Student: The target is a DUF2325 domain-containing protein from Myxococcia: MRITLIGGVERNERALSKIAQSLGHELDFHGGHMNGRGVEVMERQIERSDLVLVTTDVNSHTAVMVARNASKRMGRELVMMRSCNPTRFRELLTARATEAKAA

The starting minibinder is: SIDDFDADVSRLLKEAETMSDEAVERAIRAALSRISREELKRILRVGGLGPKEFLRNRKETILEVNPDMPAKSRRALKRIIELALEKVAA

The two are predicted to dock like this:
């Protein structure tokens, strides 16, 4: 599936992308910055996603609010999390794969 | 800019408990001066927010993001939303 992560730490982007690919997913990364075309980029990323992940420890409440409401408007699944390091990201995707099989 | 606004808001929410009510109000208005009406409209358009929906969704997000947010900080955030909506309407 296609996943958008909003508010992730840019340093982790490559590692997070590799984790997604290893589990059969694609990752779109948005740093949570809204200057320039940031709002429109976020909108397009959410629109093409199956799952939107939003971190909350970044202190960018505007990005969180926009992402939450845009995802709801477009009918995309949203998961909010305090932080998204490689370990937590892998755990989240692995748990979802297990849940999908059990369903 | 949107990011300048967010930075000011984040600083305010961190410091609000140690500020007078007048200082908080002044800081809110200063933060809102950093963001244009057009930038606010872009945020609201992408989020698909009307006035009542915007206020409700702010409360829900605050509770999920930081359920332990101090009461004064929560009131400041609600006030920021109210004034932002007024700025867009003008």
């Amino acid at each position: 599936m296609r996943i958008t992560l909003i508010g992730g730490v840019e340093r982790n982007e490559r590692a997070l992308s590799k984790i997604a690919q290893s589990l059969g997913h694609e990752l779109d990364f948005h740093g949570g910055h809204m200057n320039g075309r940031g709002v429109e980029v976020m909108e397009r990323q959410i629109e093409r996603s199956d799952l939107v992940l939003v971190t909350t420890d970044v202190n960018s409440h505007t990005a969180v609010m926009v992402a939450r409401n845009a995802s709801k408007r477009m009918g995309r699944e949203l998961v909010m999390m305090r932080s998204c390091n490689p370990t937590r990201f892998r755990e989240l995707l692995t748990a979802r794969a297990t849940e999908a099989k059990a369903a | 800019s949107i990011d300048d606004f967010d930075a000011d808001v984040s600083r305010l929410l961190k410091e609000a408990e140690t500020m007078s009510d007048e200082a908080v109000e002044r800081a809110i208005r200063a933060a809102l001066s950093r963001i244009s009406r057009e930038e606010l409209k872009r945020i609201l358009r992408v989020g698909g927010l009307g006035p009542k929906e915007f206020l409700r969704n702010r409360k829900e997000t605050i509770l999920e993001v930081n359920p332990d947010m101090p009461a004064k900080s929560r009131r400041a955030l609600k006030r920021i939303i109210e004034l932002a909506l007024e700025k867009v309407a003008a």

Tutor: Every structure and outcome here is a model's prediction, with nothing measured at the bench.

Student: What happens if the binder's arginine 45 goes to tryptophan and glutamate 60 to aspartate?

Tutor: Computed binding goes down, and the mutant has no reliable pose. In the template, our best design so far, Glu60 forms a salt bridge with target Arg68, which a shorter aspartate may struggle to reach.

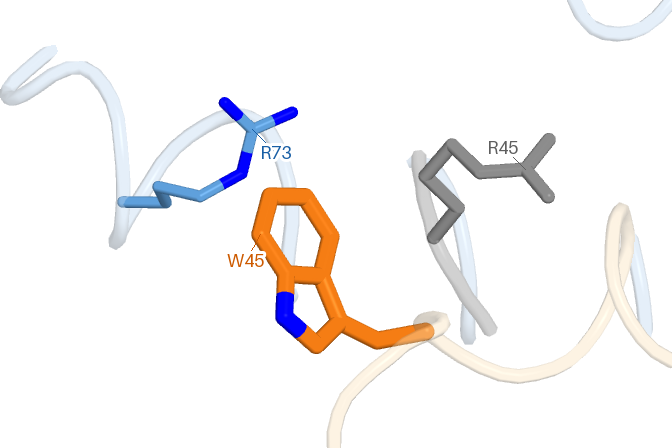
Arginine 45 to tryptophan, overlaid on the template's pose near target Arg73, with the old side chain gray, the new orange and the target blue. Each close-up shows one of several predicted models, with close polar atoms joined by dashes; the description keeps to bonds found in a majority of the models.

Student: And isoleucine 2 to valine, glycine 47 to lysine and glutamate 60 to methionine?

Tutor: They are expected to reduce affinity, and placement is uncertain. Methionine cannot keep the salt bridge, and lysine might be repelled by target Arg73.

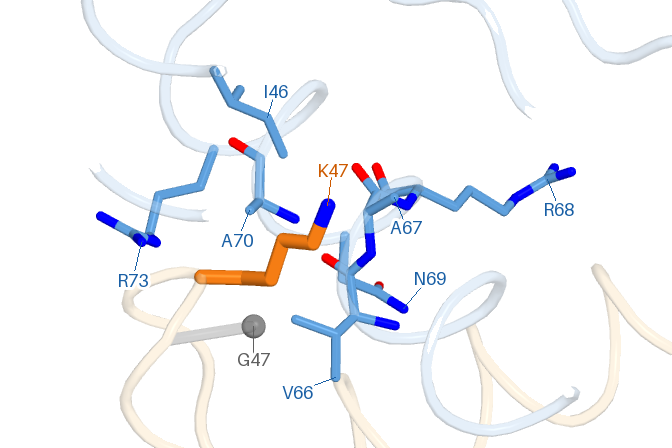
Glycine 47 to lysine on the template's pose, near target Val66, Asn69 and Arg73.

Student: Valine 46 to tyrosine, with arginine 56 to glutamine?

Tutor: The pair underperforms in silico, without a trustworthy pose. The template's loop residue Val46 nestles against target Val39, Glu43 and Val66, where a ring may not fit.

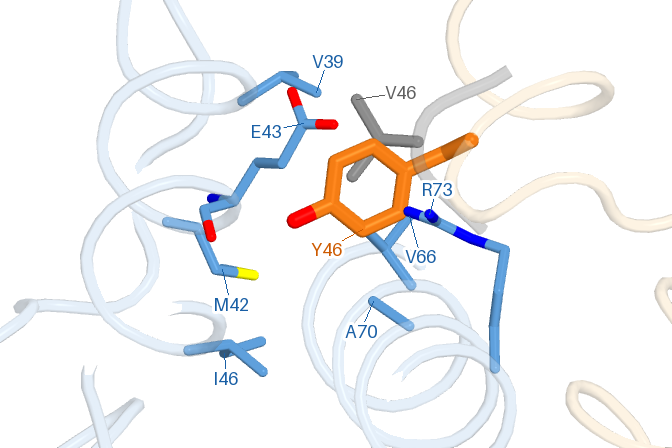
Valine 46 to tyrosine on the template's pose, near target Val39, Glu43 and Val66.

Student: Phenylalanine 54 to tyrosine, with glutamate 60 to methionine?

Tutor: That is predicted to be harmful, and no clear pose emerges. The bridging acid is gone again, though a hydroxyl near the target's nonpolar Met65 could also matter.

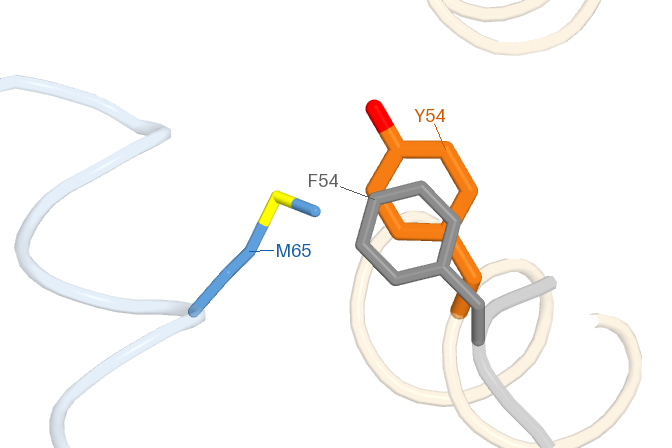
Phenylalanine 54 to tyrosine beside target Met65.

Student: What about aspartate 3 to glutamate, arginine 45 to glutamate, phenylalanine 54 to histidine and glutamate 64 to isoleucine?

Tutor: Computed binding falls, with the arrangement unresolved. The template's Asp3 hydrogen-bonds to target Met34 and Asn35, and its Glu64 pairs with target Arg68, so several losses are possible.

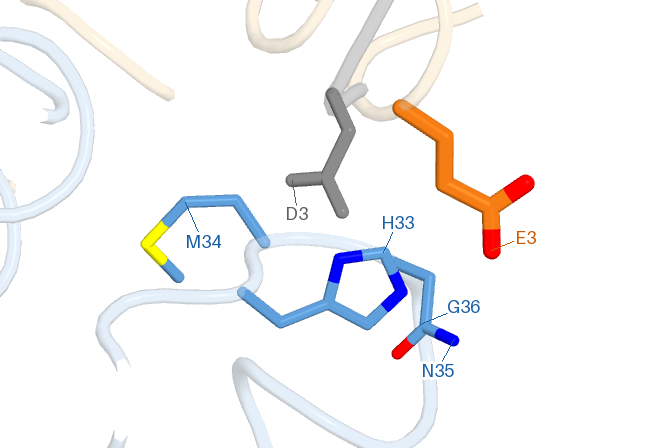
Aspartate 3 to glutamate near target His33, Met34 and Asn35.

Student: Isoleucine 2 to proline?

Tutor: It is predicted to be tolerated, with little change, and the template stays. Proline, which often suits a helix's start, keeps the contact with target Met34 and adds Asn35. Glu60's salt bridge disappears as other contacts form, so it seems dispensable.

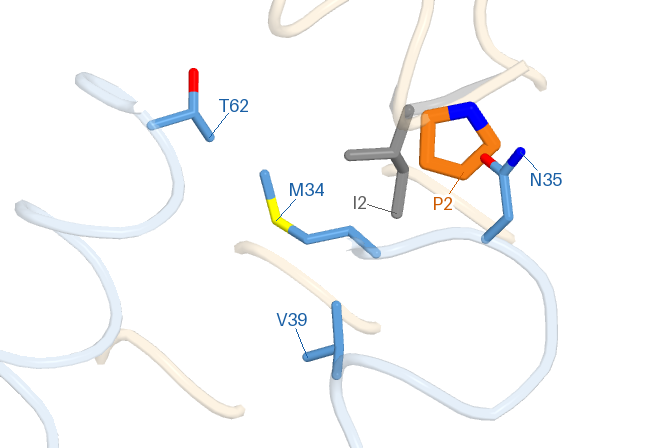
Isoleucine 2 to proline beside target Met34 and Asn35.

Student: Aspartate 3 to glutamate, valine 46 to lysine and glycine 47 to phenylalanine?

Tutor: These are predicted to be damaging, and the model cannot place the binder reliably. Charge and bulk may suit the loop poorly where it meets target Val39 and Val66.

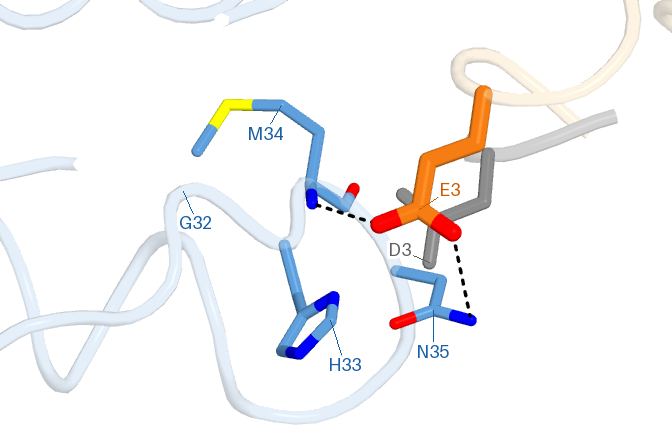
Aspartate 3 to glutamate near target Gly32 through Asn35.

Student: Arginine 58 to tyrosine?

Tutor: This is expected to enhance affinity, and becomes the template. On helix 4, arginine lies against target Met65, whereas tyrosine meets His61 and Thr62, whose surface may suit a flat ring. The binder shifts, and its Asp6 gains a hydrogen bond to Thr62's backbone while its Arg42 loses a salt bridge to target Glu40.

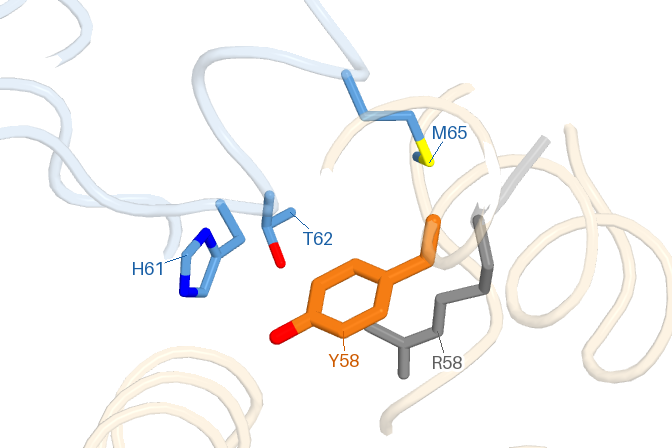
Arginine 58 to tyrosine near target His61, Thr62 and Met65, with the old binder overlaid on the new pose.

Student: Tyrosine 58 to tryptophan, with valine 65 to alanine?

Tutor: Computed binding drops sharply, leaving no dependable pose. The binder's Val65 rests on target Thr56 and Met80, so alanine may leave a gap, but neither mutation is isolated.

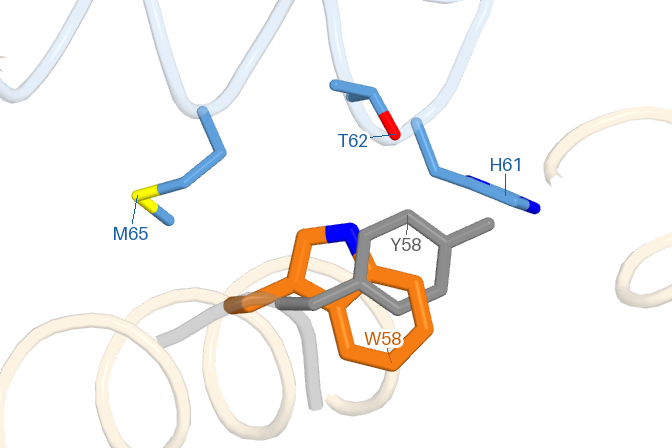
Tyrosine 58 to tryptophan near target His61, Thr62 and Met65.

Student: Asparagine 57 to tryptophan?

Tutor: It underperforms in silico. The ring trades target Met65 for Arg68, Asn69 and Lys72, while the binder's Phe54 loses target Thr62. Perhaps fitting the ring disturbs other packing.

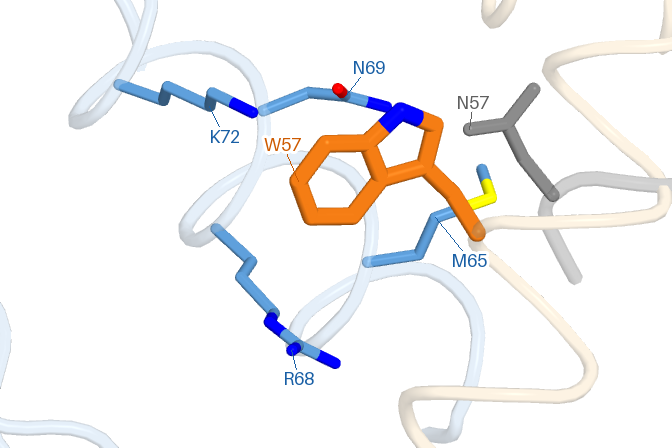
Asparagine 57 to tryptophan near target Met65, Arg68, Asn69 and Lys72.

Student: Aspartate 3 to tryptophan, plus aspartate 6, glutamate 60 and isoleucine 62 each to tyrosine?

Tutor: The set is predicted to be very harmful, with no credible pose. Rings replace both helix 1 aspartates, probably disrupting their hydrogen bonds to target Met34, Asn35 and Thr62.

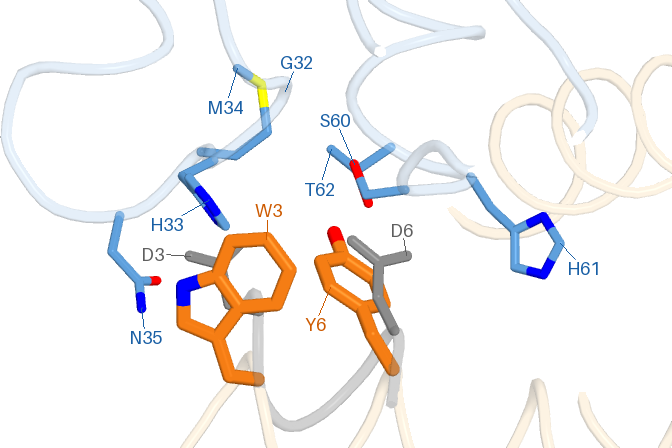
Aspartate 3 to tryptophan and aspartate 6 to tyrosine on the template's pose, near target Met34, Asn35 and Thr62.

Student: Phenylalanine 54 to proline, glutamate 64 to aspartate and valine 65 to threonine?

Tutor: Computed binding goes down, and the binder shifts. Proline only grazes target Met65 and loses Thr62, aspartate misses the Arg68 salt bridge, and threonine keeps Thr56 but loses Met80. Each could weaken helix 4's hold.

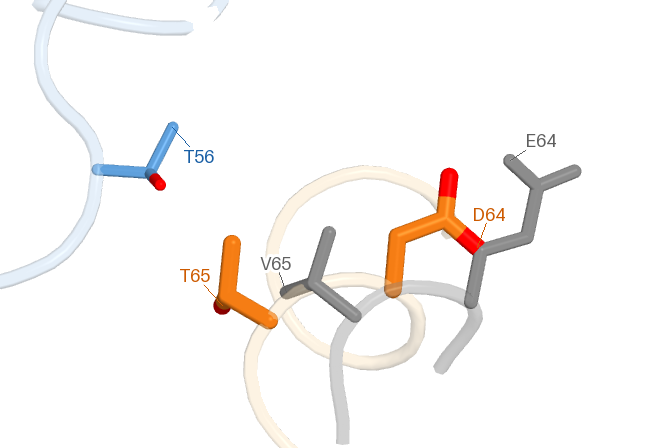
Valine 65 to threonine and glutamate 64 to aspartate near target Thr56, with the old binder overlaid on the new pose.

Student: Isoleucine 2 to proline, aspartate 3 to glutamate, isoleucine 43 to alanine and asparagine 57 to tryptophan?

Tutor: This mutant outperforms in silico and becomes the template. Pro2's backbone hydrogen-bonds to target Thr62, Glu3 gives up Asn35 for Ser60, and position 43 still has no lasting contact. Trp57 now keeps target Met65 while covering Arg68, Asn69 and Lys72. Since that tryptophan alone is predicted to hurt, its value seems to depend on its neighbors.

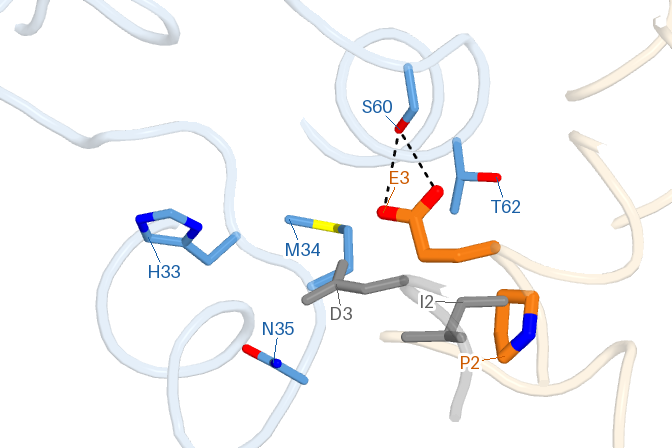
Aspartate 3 to glutamate and isoleucine 2 to proline near target Met34, Ser60 and Thr62.

Student: Proline 2 to lysine, with glutamate 60 to leucine?

Tutor: They are expected to reduce affinity greatly, and the pose is uncertain. Glu60 only brushes target Arg68 in this template, while proline may help position the backbone at target Thr62. The cause remains open.

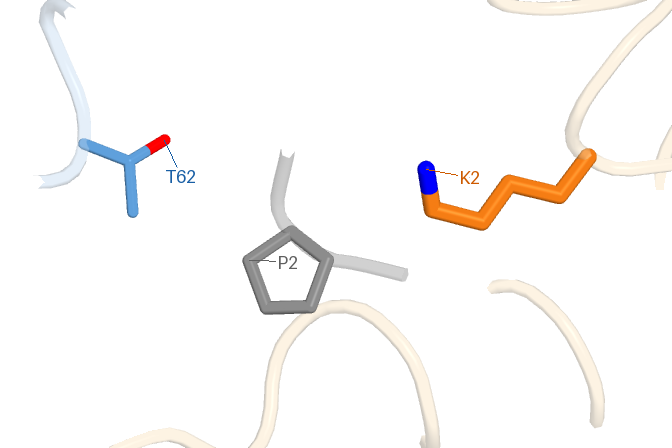
Proline 2 to lysine on the template's pose, beside target Thr62.

Student: Alanine 31 to leucine, lysine 41 to arginine and lysine 59 to phenylalanine?

Tutor: They are predicted to be helpful, and all are kept. None touches the target consistently, before or after, so their contacts don't explain it. Elsewhere, the binder's Ser10 gains a hydrogen bond to target His61.

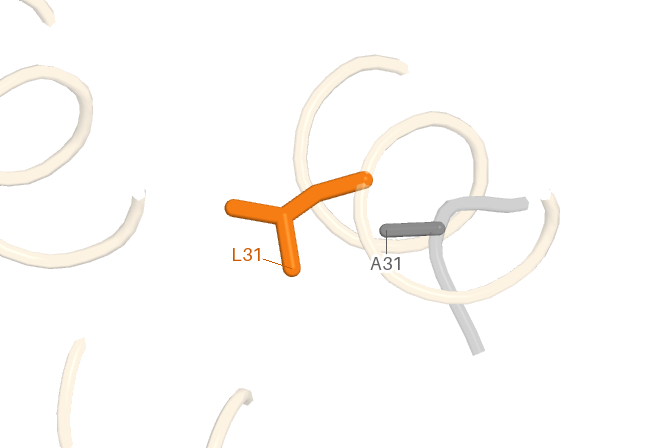
Alanine 31 to leucine, with no target residue close enough to draw.

Student: Glutamate 3 to arginine, with tyrosine 58 to tryptophan?

Tutor: Computed binding goes up, giving a new template. Position 3 lets go of target Met34 and Ser60, and Trp58 keeps His61 but loses Met65. Meanwhile the binder's Asp6 regains hydrogen bonds to Thr62, and its Asn66 gains one to His61, which may outweigh the losses. The earlier predicted drop with Trp58 may therefore owe more to Ala65.

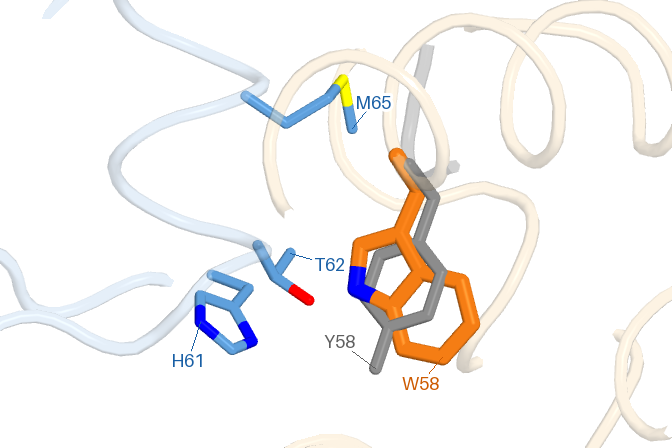
Tyrosine 58 to tryptophan near target His61, Thr62 and Met65.

Student: Arginine 3 to alanine, valine 65 to isoleucine and asparagine 66 to isoleucine?

Tutor: This is predicted to be severely damaging, with no settled pose. Ile66's side chain cannot hydrogen-bond to target His61, and Ile65 may crowd target Thr56, His61 and Met80.

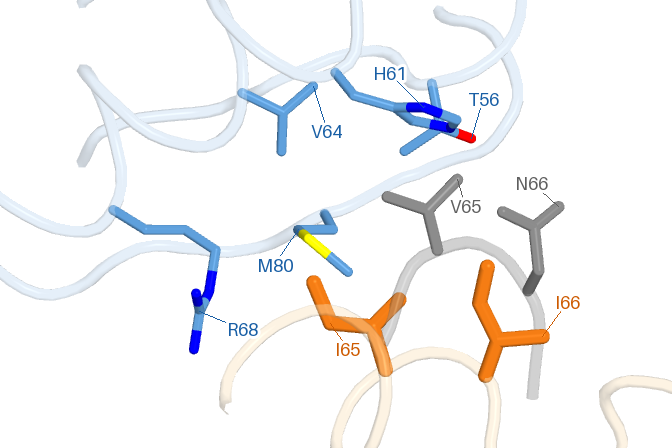
Valine 65 and asparagine 66 each to isoleucine on the template's pose, near target Thr56, His61 and Met80.

Student: Leucine 49 to phenylalanine, with phenylalanine 54 to methionine?

Tutor: The mutant badly underperforms in silico. Phe49 keeps target Asn69 but leaves Met65 for Arg73, and Met54 loses Thr62. The binder's Val46 also loses Thr62, and its Asn66 loses the His61 bond, suggesting a looser central fit.

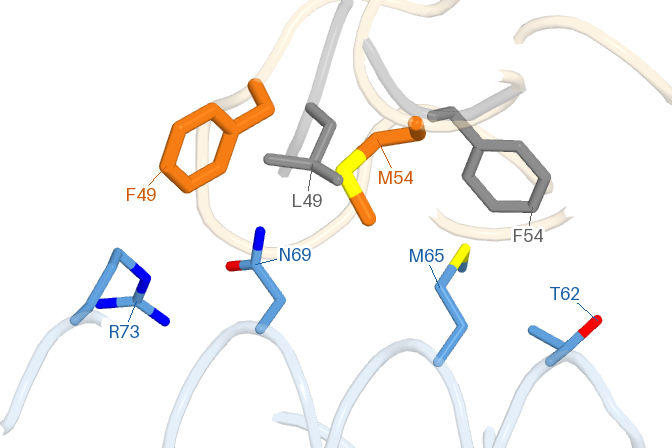
Leucine 49 to phenylalanine and phenylalanine 54 to methionine near target Thr62, Met65, Asn69 and Arg73.

Student: Which design is best overall?

Tutor: The current template, with a confidently modelled interface and far better predicted binding than the start. It carries Pro2, Arg3, Leu31, Arg41, Ala43, Trp57, Trp58 and Phe59: SPRDFDADVSRLLKEAETMSDEAVERAIRALLSRISREELRRALRVGGLGPKEFLRWWFETILEVNPDMPAKSRRALKRIIELALEKVAA

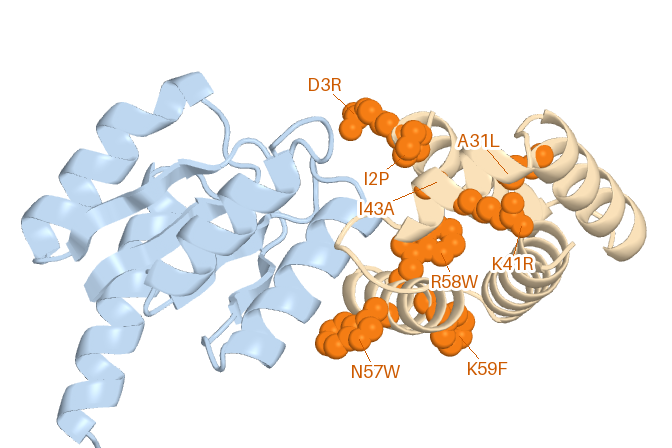
The final complex, with the target pale blue, the binder pale orange and the changed side chains as orange spheres.

Student: So what does this target want?

Tutor: The predictions favor covering the target helix from His61 to Lys72. On the binder, that means an aromatic ring at 58 against His61, and Leu49, Phe54 and Thr61 around Met65, with Trp57 extending toward Lys72 when its surroundings allow. Compact nonpolar side chains suit the edges: Val46 on target Met34 and Thr62, and Val65 on Thr56 and Met80. The binder's polar Asp6, Ser10 and Asn66 supply hydrogen bonds around target His61 and Thr62.

The predictions disfavor bulk or charge at binder positions 46 and 47, rings at 3 and 6, and replacing Phe54, Glu60 or Val65. Those warnings all come from combined mutations, so any single position's share is uncertain.